# Fitting a nanobody to the surface of RusA

The nanobody covers an exposed beta strand, neighbouring loops and part of a helix on crossover junction endodeoxyribonuclease RusA. This surface mixes charged side chains with hydrophobic ones.

Target sequence: MIHLTLPYPPTVNHYWGTAGKRRYIKPDGIKFRNAVVAIVLQNKADKKLSERVMVDIKAYMPDRRKRDLDNINKAIFDALIHSGVILDDEQIDVLHSERKEVIKGGRIELSISKLGA

Starting nanobody sequence: QVQLQQSGGGLVQAGGSLRLSCAASGRTSDLKVIGWFRQAPGKEREFVGGIRWRRGITTYADSVRGRFTISRDDAKATVYLQMNSLKPEDTAVYYCATSPRGYIMLRYEDYDIWGQGTQVTVSS

Co-folded model of the target and the binder:
């Protein structure tokens, strides 16, 4: 089981941009990715898991606005792949995503466990 | 859009079995996941189990593991919940649900489309 505490991700509109049919990562997305890489290396969590996994996300919200958890999950999965925790988001079969209380700046508590172990 | 029609259910004695059906119609090529939930009076909907269509992967809540089995019929776009060794605490309205997201999600709030519900009553 892998446990990580991550910063709250930027919104999808501040993470990804489009130019015609092409997608690119915006500066806030790069900043988030780099922060996650540092946390993953610090925790020695770059395991390159190839197994099927369950992901558990506790999202401590930065404010009381309605926010789409699906969008923050996409940013988190992108960063997990980029940092080498998992290889592909198609490995994720089971997802538990939960809104927690508001805290200043927000925070993500993440757990990854192998299925069938 | 996808619509879900449930059937099955009813009254059964403890130790008995029932099979619930959840038939999808409409744009069934978009079907990626079916979750099963149940709601007892005065309680929130709780996860029972789910199936991911791509590989037929199933998962179950601890309270039903080993007693309930989820299967599918691809040709009929139908999911079945086989409930064996039923207990009075399994008494609830059972719902199937789906989402455009391709994961089995444990929270009922994460599902967009719901079946109409089927009463299951287990007497002692």
């Amino acid at each position: 089981m892998i446990h990580l505490t991550l910063p709250y991700p930027p919104t999808v509109n501040h993470y990804w941009g489009t130019a015609g049919k092409r997608r690119y990562i915006k500066p806030d997305g790069i900043k988030f990715r780099n922060a996650v890489v540092a946390i993953v290396l610090q925790n020695k969590a770059d395991k390159k898991l190839s197994e099927r996994v369950m992901v558990d996300i506790k999202a401590y919200m930065p404010d009381r606005r309605k926010r789409d958890l699906d969008n923050i999950n996409k940013a988190i999965f992108d960063a997990l792949i980029h940092s080498g925790v998992i290889l592909d988001d198609e490995q994720i079969d089971v997802l538990h995503s939960e809104r927690k209380e508001v805290i200043k700046g927000g925070r993500i508590e993440l757990s990854i466990s192998k299925l069938g172990a | 859009q996808v619509q879900l029609q449930q059937s099955g259910g009813g009254l059964v004695q403890a130790g008995g079995s029932l099979r619930l059906s959840c038939a999808a119609s409409g744009r069934t090529s978009d079907l990626k996941v079916i979750g099963w939930f149940r709601q007892a009076p005065g309680k929130e909907r709780e996860f029972v189990g789910g199936i991911r269509w791509r590989r037929g992967i199933t998962t179950y809540a601890d309270s039903v593991r080993g007693r309930f089995t989820i299967s599918r019929d691809d040709a009929k776009a139908t999911v079945y919940l086989q409930m064996n060794s039923l207990k009075p605490e399994d008494t609830a309205v059972y719902y199937c649900a789906t989402s455009p997201r391709g994961y089995i999600m444990l929270r009922y709030e994460d599902y967009d489309i719901w079946g109409q519900g089927t009463q299951v009553t287990v007497s002692s």

All structures and binding effects described here are computed predictions, and none is a laboratory measurement. Each step alters the incumbent, the best design so far, and is compared with it. Residues are numbered sequentially along each chain, without an antibody numbering scheme.

## Step 1

Problem: What does changing Arg54 to Lys in the binder's CDR2 loop do?

Solution: Predicted binding is essentially unchanged, and the incumbent stays. Both positive side chains only graze target Glu90, which suggests that little depends on the choice between them.

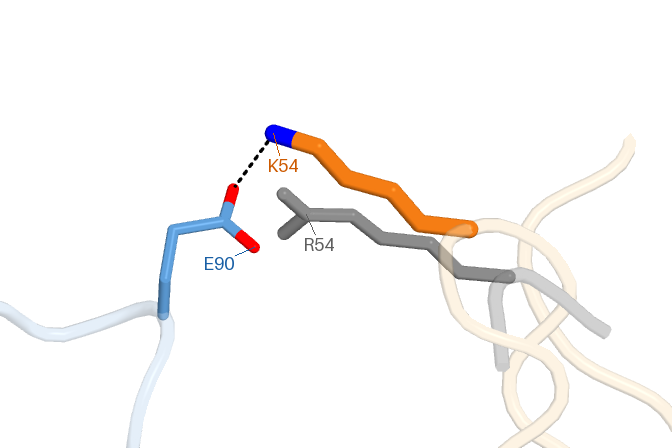
Arg54 to Lys beside target Glu90, with the old side chain gray, the new one orange and target residues blue. Here and below, any dashes link polar atoms that lie close in one sampled model; the text goes by what most predictions agree on, which may be fewer bonds.

## Step 2

Problem: How does Met105 to Asp, in the binder's CDR3 loop, fare?

Solution: It is predicted to weaken binding and is dropped. Methionine just brushes target Leu95, while the aspartate variant cannot be placed reliably. A negative charge may be unwelcome on a surface that already has several acids.

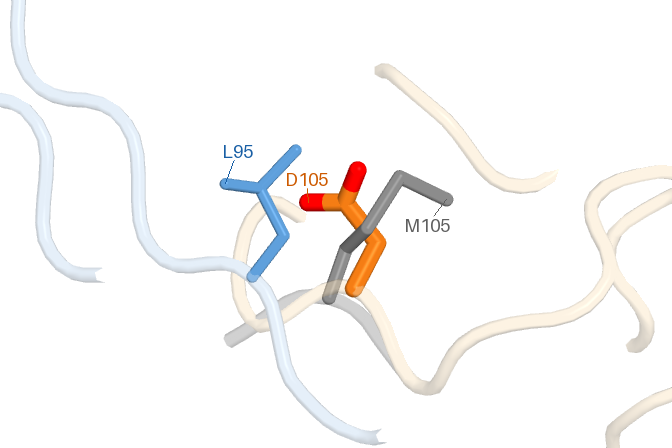
Met105 to Asp, with target Leu95.

## Step 3

Problem: What follows from changing the binder's Arg52 to Trp in CDR2?

Solution: The design ranks far worse, so arginine stays. Although close to the target's own positive Arg52, the binder's arginine forms a salt bridge with target Asp93 and hydrogen bonds to the backbone of Glu90 and Ile92. With tryptophan, the binding geometry is uncertain. A rigid, neutral ring cannot replace the salt bridge and may be too broad to fit.

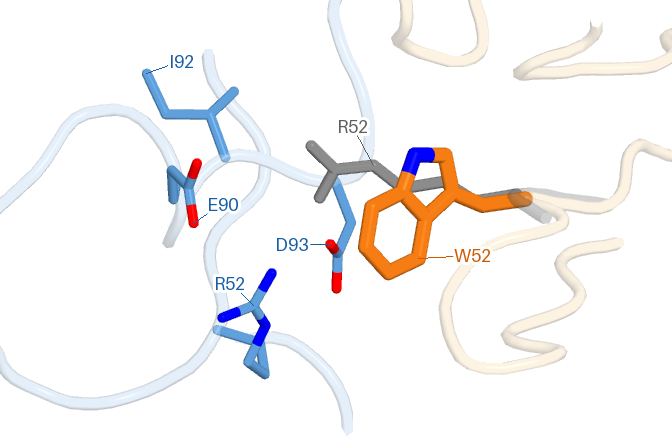
Arg52 to Trp, overlaid on the earlier design's pose, with target Arg52, Glu90, Ile92 and Asp93.

## Step 4

Problem: What is the effect of Met105 to Gln in the binder's CDR3?

Solution: The change is predicted to strengthen binding and enters the incumbent. Glutamine lightly touches target Asp70 as well as Leu95. Binder Tyr103 gains contact with target Asp93, and binder Arg107 meets target Leu69 while giving up its His96 contact and its hydrogen bond to the Ser97 backbone. Binder Arg52 loses its bond to target Ile92, and binder Asp110 approaches the similarly charged target Asp68.

These mixed shifts offer no single explanation, though a neutral amide plausibly suits the acidic surroundings better than methionine or aspartate.

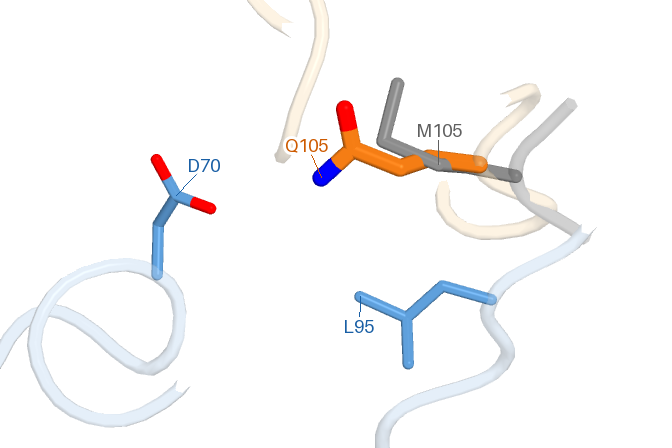
Met105 to Gln, with target Asp70 and Leu95.

## Step 5

Problem: What happens when the binder's CDR2 takes both Arg52 to Ile and Gly56 to Asp?

Solution: The predicted effect is positive, and both changes are carried forward. Isoleucine still rests against target Asp93. It gives up arginine's salt bridges to target Glu90 and Asp93, but also removes a positive charge near target Arg52, and binder Arg55 now pairs with Asp93. Position 56 has no lasting target contact before or after. Reduced repulsion may contribute, but neither change can be credited alone.

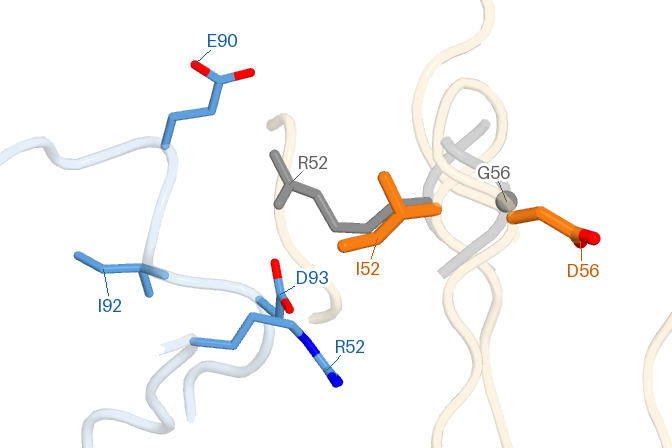
Arg52 to Ile and Gly56 to Asp, with target Arg52, Glu90, Ile92 and Asp93.

## Step 6

Problem: How does the binder respond to Leu106 to Asn in CDR3?

Solution: This is predicted to improve binding, and the variant becomes the incumbent. Asparagine keeps the backbone hydrogen bond with target Leu95 and the contact with His96. It trades leucine's contact with target Val94 for a hydrogen bond to the Ser97 backbone. An amide pairs well with exposed peptide groups, which probably accounts for the gain.

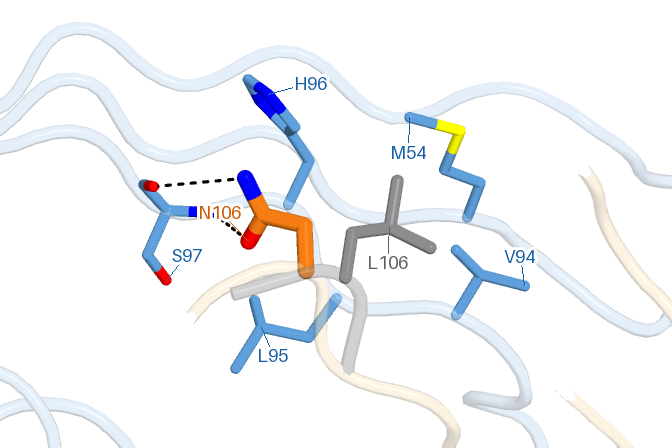
Leu106 to Asn, with target Met54, Val94, Leu95, His96 and Ser97.

## Step 7

Problem: Where does Ile52 to Tyr, in the binder's CDR2, leave the design?

Solution: It ranks far worse, and isoleucine is kept. Tyrosine also lies against target Asp93, and binder Ile104 even gains contact with target Val94. The contacts do not explain the loss, although the tryptophan result also points to a poor fit for rings.

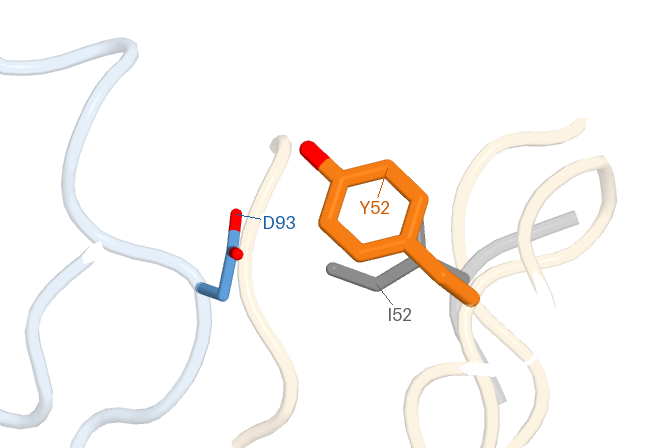
Ile52 to Tyr, with target Asp93.

## Step 8

Problem: What comes of combining the binder changes Arg55 to Lys in CDR2 and Arg101 to Ser in CDR3?

Solution: Together they are predicted to impair binding, and neither is kept. Lysine preserves the salt bridge to target Asp93 and adds bonds to the side chain and backbone of Glu90. Short, neutral serine loses arginine's salt bridge to target Asp70 and finds no stable partner. That loss is the likelier cause, though it is not tested separately.

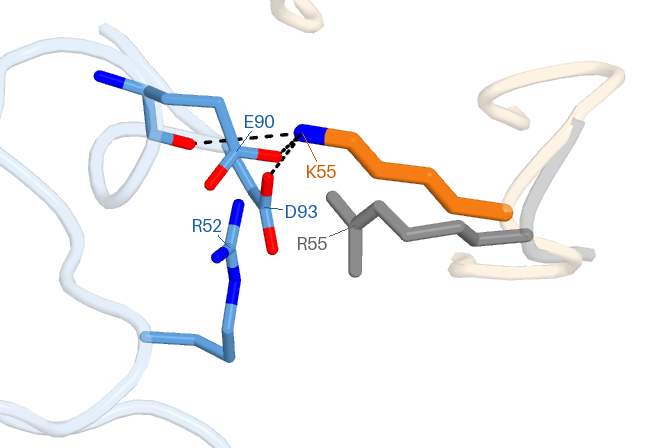
Arg55 to Lys, with target Arg52, Glu90 and Asp93.

## Step 9

Problem: What does Asn106 to Glu do in the binder's CDR3?

Solution: The predicted effect is strongly negative, so asparagine remains. Glutamate still touches target His96, but the hydrogen bonds to the Leu95 and Ser97 backbone disappear. Its longer, charged side chain cannot donate a hydrogen bond and may pull the loop off the strand.

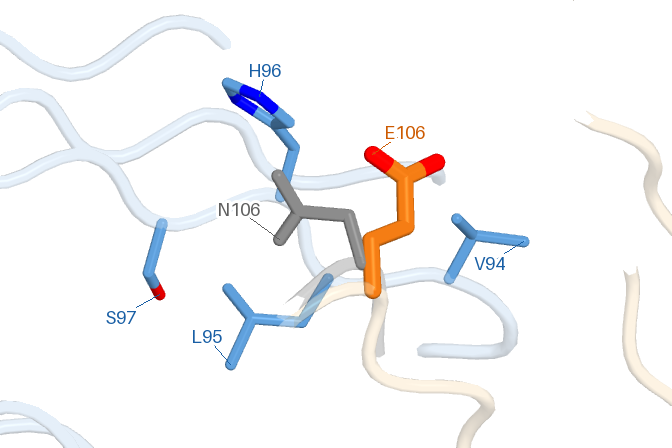
Asn106 to Glu, with target Val94, Leu95, His96 and Ser97.

## Step 10

Problem: How does the binder fare with Ile52 to Leu in CDR2 plus Ile104 to Tyr in CDR3?

Solution: The pair is predicted to weaken binding greatly and is discarded. In the incumbent, Ile52 touches target Asp93, and the Ile104 backbone pairs with that of target Asp93 and Leu95. No dependable arrangement emerges for the variant. Altered shape at either position could be responsible.

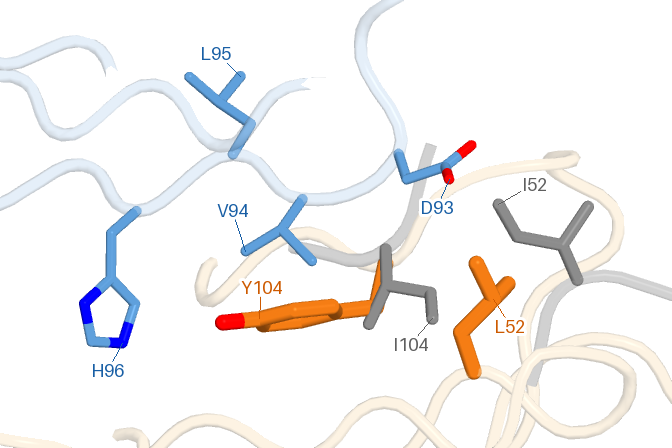
Ile104 to Tyr and Ile52 to Leu, with target Asp93, Val94, Leu95 and His96.

## Step 11

Problem: What about Tyr103 to Asn together with Ile104 to Leu, neighbours in the binder's CDR3?

Solution: This design ranks far worse, leaving the incumbent in place. Tyrosine lies against target Phe77, Ile92, Asp93 and Leu95. Asparagine keeps the Asp93 contact and bonds to the Ile92 backbone, but loses the hydrophobic contacts. Leucine preserves the backbone pairing, and binder Asp110 is no longer close to target Asp68. Losing the ring probably hurts, although leucine may share the cost.

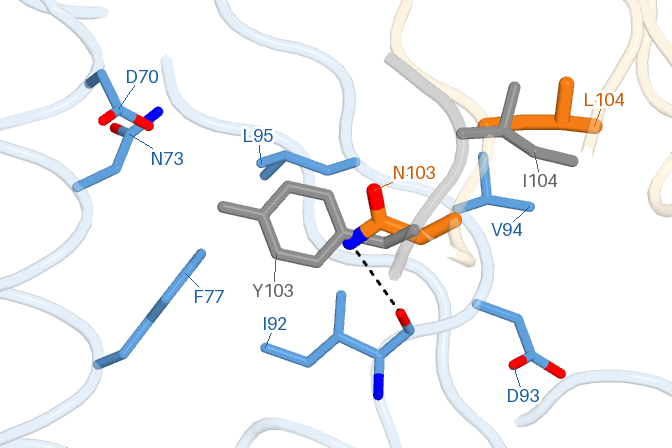
Tyr103 to Asn and Ile104 to Leu, with target residues including Phe77, Ile92, Asp93 and Leu95.

## Step 12

Problem: How does Asn106 to Thr in the binder's CDR3 compare?

Solution: Binding is predicted to weaken, and the change is dropped. Threonine holds the backbone bond to target Leu95 and forms a hydrogen bond with His96, but loses the one to the Ser97 backbone. Its hydroxyl may lack the amide's reach.

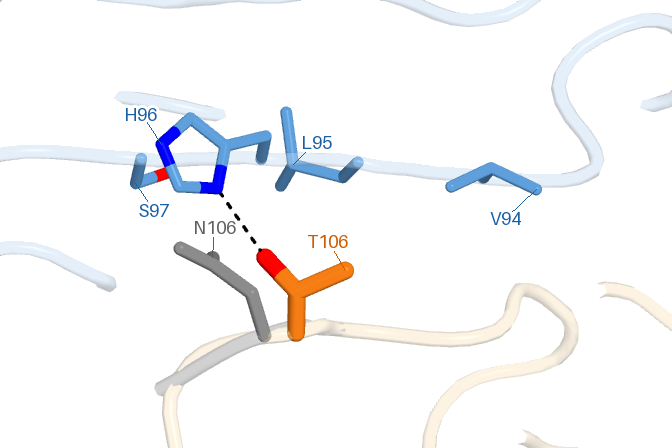
Asn106 to Thr, with target Val94, Leu95, His96 and Ser97.

## Step 13

Problem: What does the binder's CDR3 change Ile104 to Leu do alone?

Solution: Its predicted effect is negative, so isoleucine stays. Both residues make the same backbone bonds to target Asp93 and Leu95, leaving the contacts uninformative. Isoleucine branches next to the backbone and favors an extended strand, which may help hold the loop in shape.

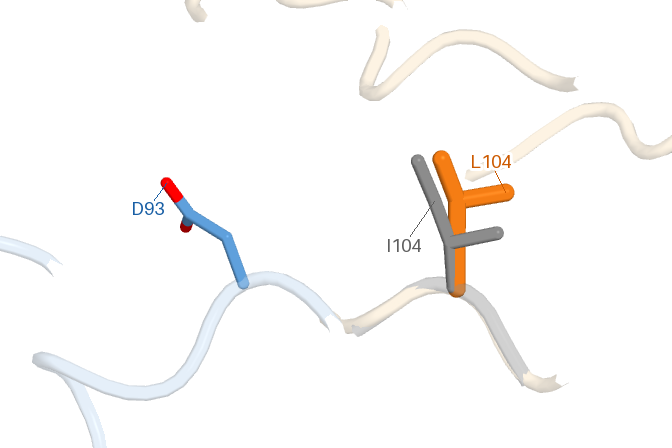
Ile104 to Leu, with target Asp93.

## Step 14

Problem: What results from Ile57 to Val in the binder's CDR2?

Solution: The variant ranks about level with the incumbent, which is retained. Either side chain rests against target Asp93, so isoleucine's extra carbon appears to add little.

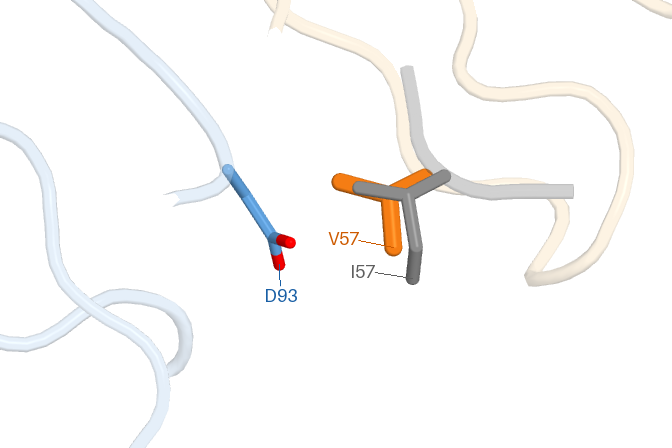
Ile57 to Val, with target Asp93.

## Step 15

Problem: How does Ile104 to Pro in CDR3 affect the binder?

Solution: It is predicted to impair binding severely and is not adopted. Isoleucine pairs with the backbone of target Asp93 and Leu95, whereas the proline variant's placement is unresolved. Proline lacks a backbone amide hydrogen and restricts the chain's shape, so it probably disrupts that pairing.

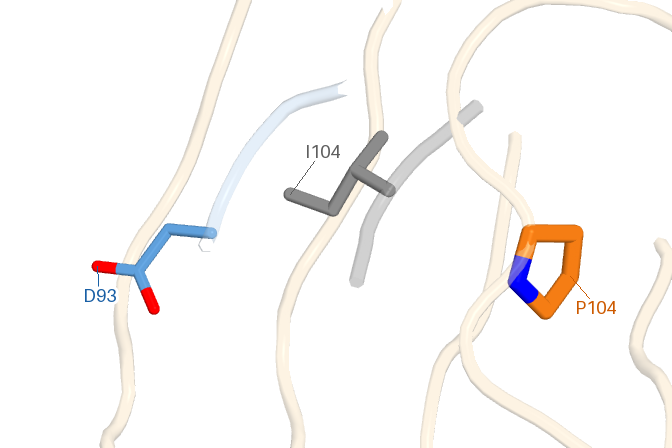
Ile104 to Pro, superimposed on the earlier design's pose, with target Asp93.

## Step 16

Problem: What happens with Asp110 to Arg, a charge reversal in the binder's CDR3?

Solution: The design ranks worse, and aspartate stays. Aspartate sits near the negative target residues Asp68 and Asp70. Arginine instead forms a salt bridge with Asp70, as binder Arg107 now does too. However, binder Arg101 loses its own bridge to that residue, and binder Tyr103 leaves target Phe77 and Ile92. The new charge pairs seem to displace more valuable contacts.

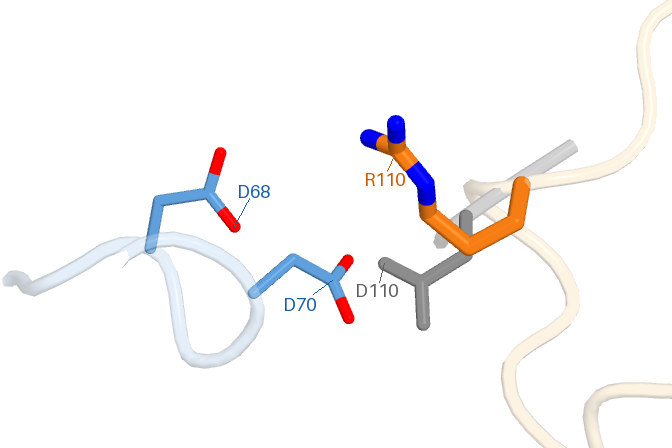
Asp110 to Arg, with target Asp68 and Asp70.

## Step 17

Problem: What is the outcome of Arg107 to Tyr in the binder's CDR3?

Solution: A negative effect is predicted, so arginine is retained. Tyrosine keeps the contact with target Leu69 and removes a positive charge near target Arg99, but no longer reaches Ser97. Arginine's flexible reach may be worth more than the repulsion costs.

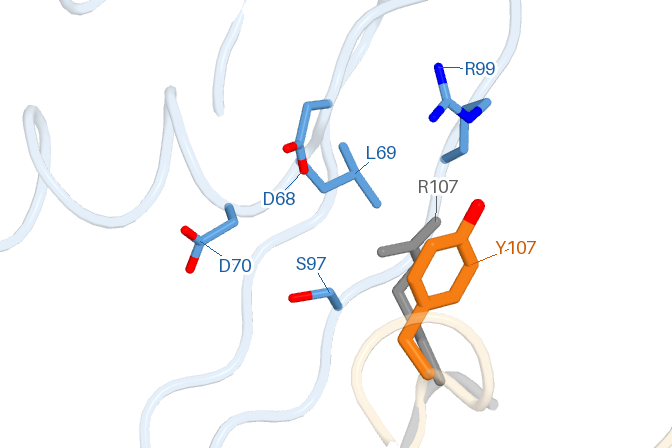
Arg107 to Tyr, with target Asp68, Leu69, Asp70, Ser97 and Arg99.

## Step 18

Problem: How does Ile52 to Phe in the binder's CDR2 turn out?

Solution: It is predicted to weaken binding and is set aside. Both side chains touch target Asp93, so the contacts give no reason. Alongside tryptophan and tyrosine, the result suggests that aromatic bulk fits poorly here.

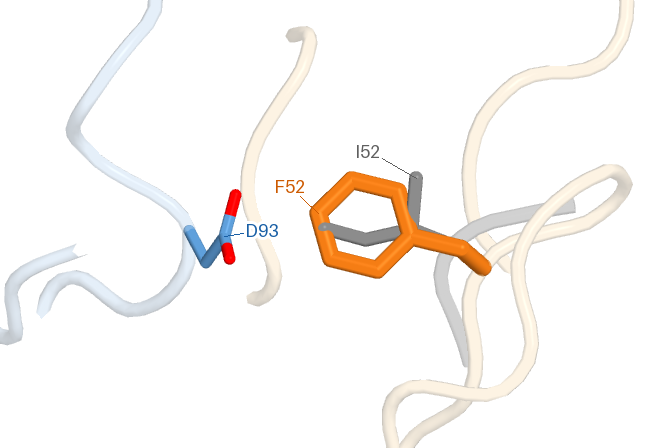
Ile52 to Phe, with target Asp93.

## What does this target want from a binder?

The best design is the incumbent from step 6, which carries Arg52 to Ile, Gly56 to Asp, Met105 to Gln and Leu106 to Asn. It ranks far better than the start, and its interface is predicted with confidence.

Final nanobody sequence: QVQLQQSGGGLVQAGGSLRLSCAASGRTSDLKVIGWFRQAPGKEREFVGGIIWRRDITTYADSVRGRFTISRDDAKATVYLQMNSLKPEDTAVYYCATSPRGYIQNRYEDYDIWGQGTQVTVSS

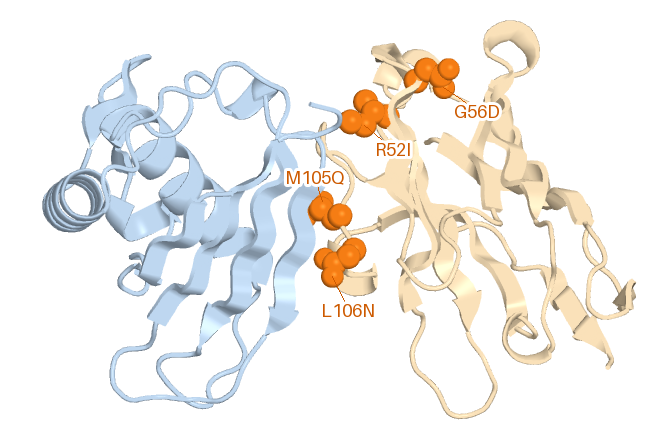
The whole final complex, with the target pale blue, the binder pale orange and side chains that differ from the start as orange spheres.

The predictions favor a CDR3 that pairs its backbone with the target's, from Asp93 along the exposed strand. They prefer isoleucine at binder position 104, neutral glutamine at 105, and asparagine at 106, which reaches the target's Ser97 backbone. Binder Tyr103 covers hydrophobic target Phe77, Ile92 and Leu95, while binder Arg101 pairs with target Asp70. Both appear valuable, though neither is changed alone. At binder position 107, arginine is favored over tyrosine.

In CDR2, the predictions favor aliphatic side chains at 52 and 57 against target Asp93, with binder Arg55 supplying the opposite charge. The advantage of Ile52 over arginine is seen only together with Asp56.

On the binder, they disfavor aromatic rings at 52, proline or leucine at 104, aspartate at 105, and glutamate or threonine at 106. They also caution against adding salt bridges at the expense of established contacts, as arginine at 110 does.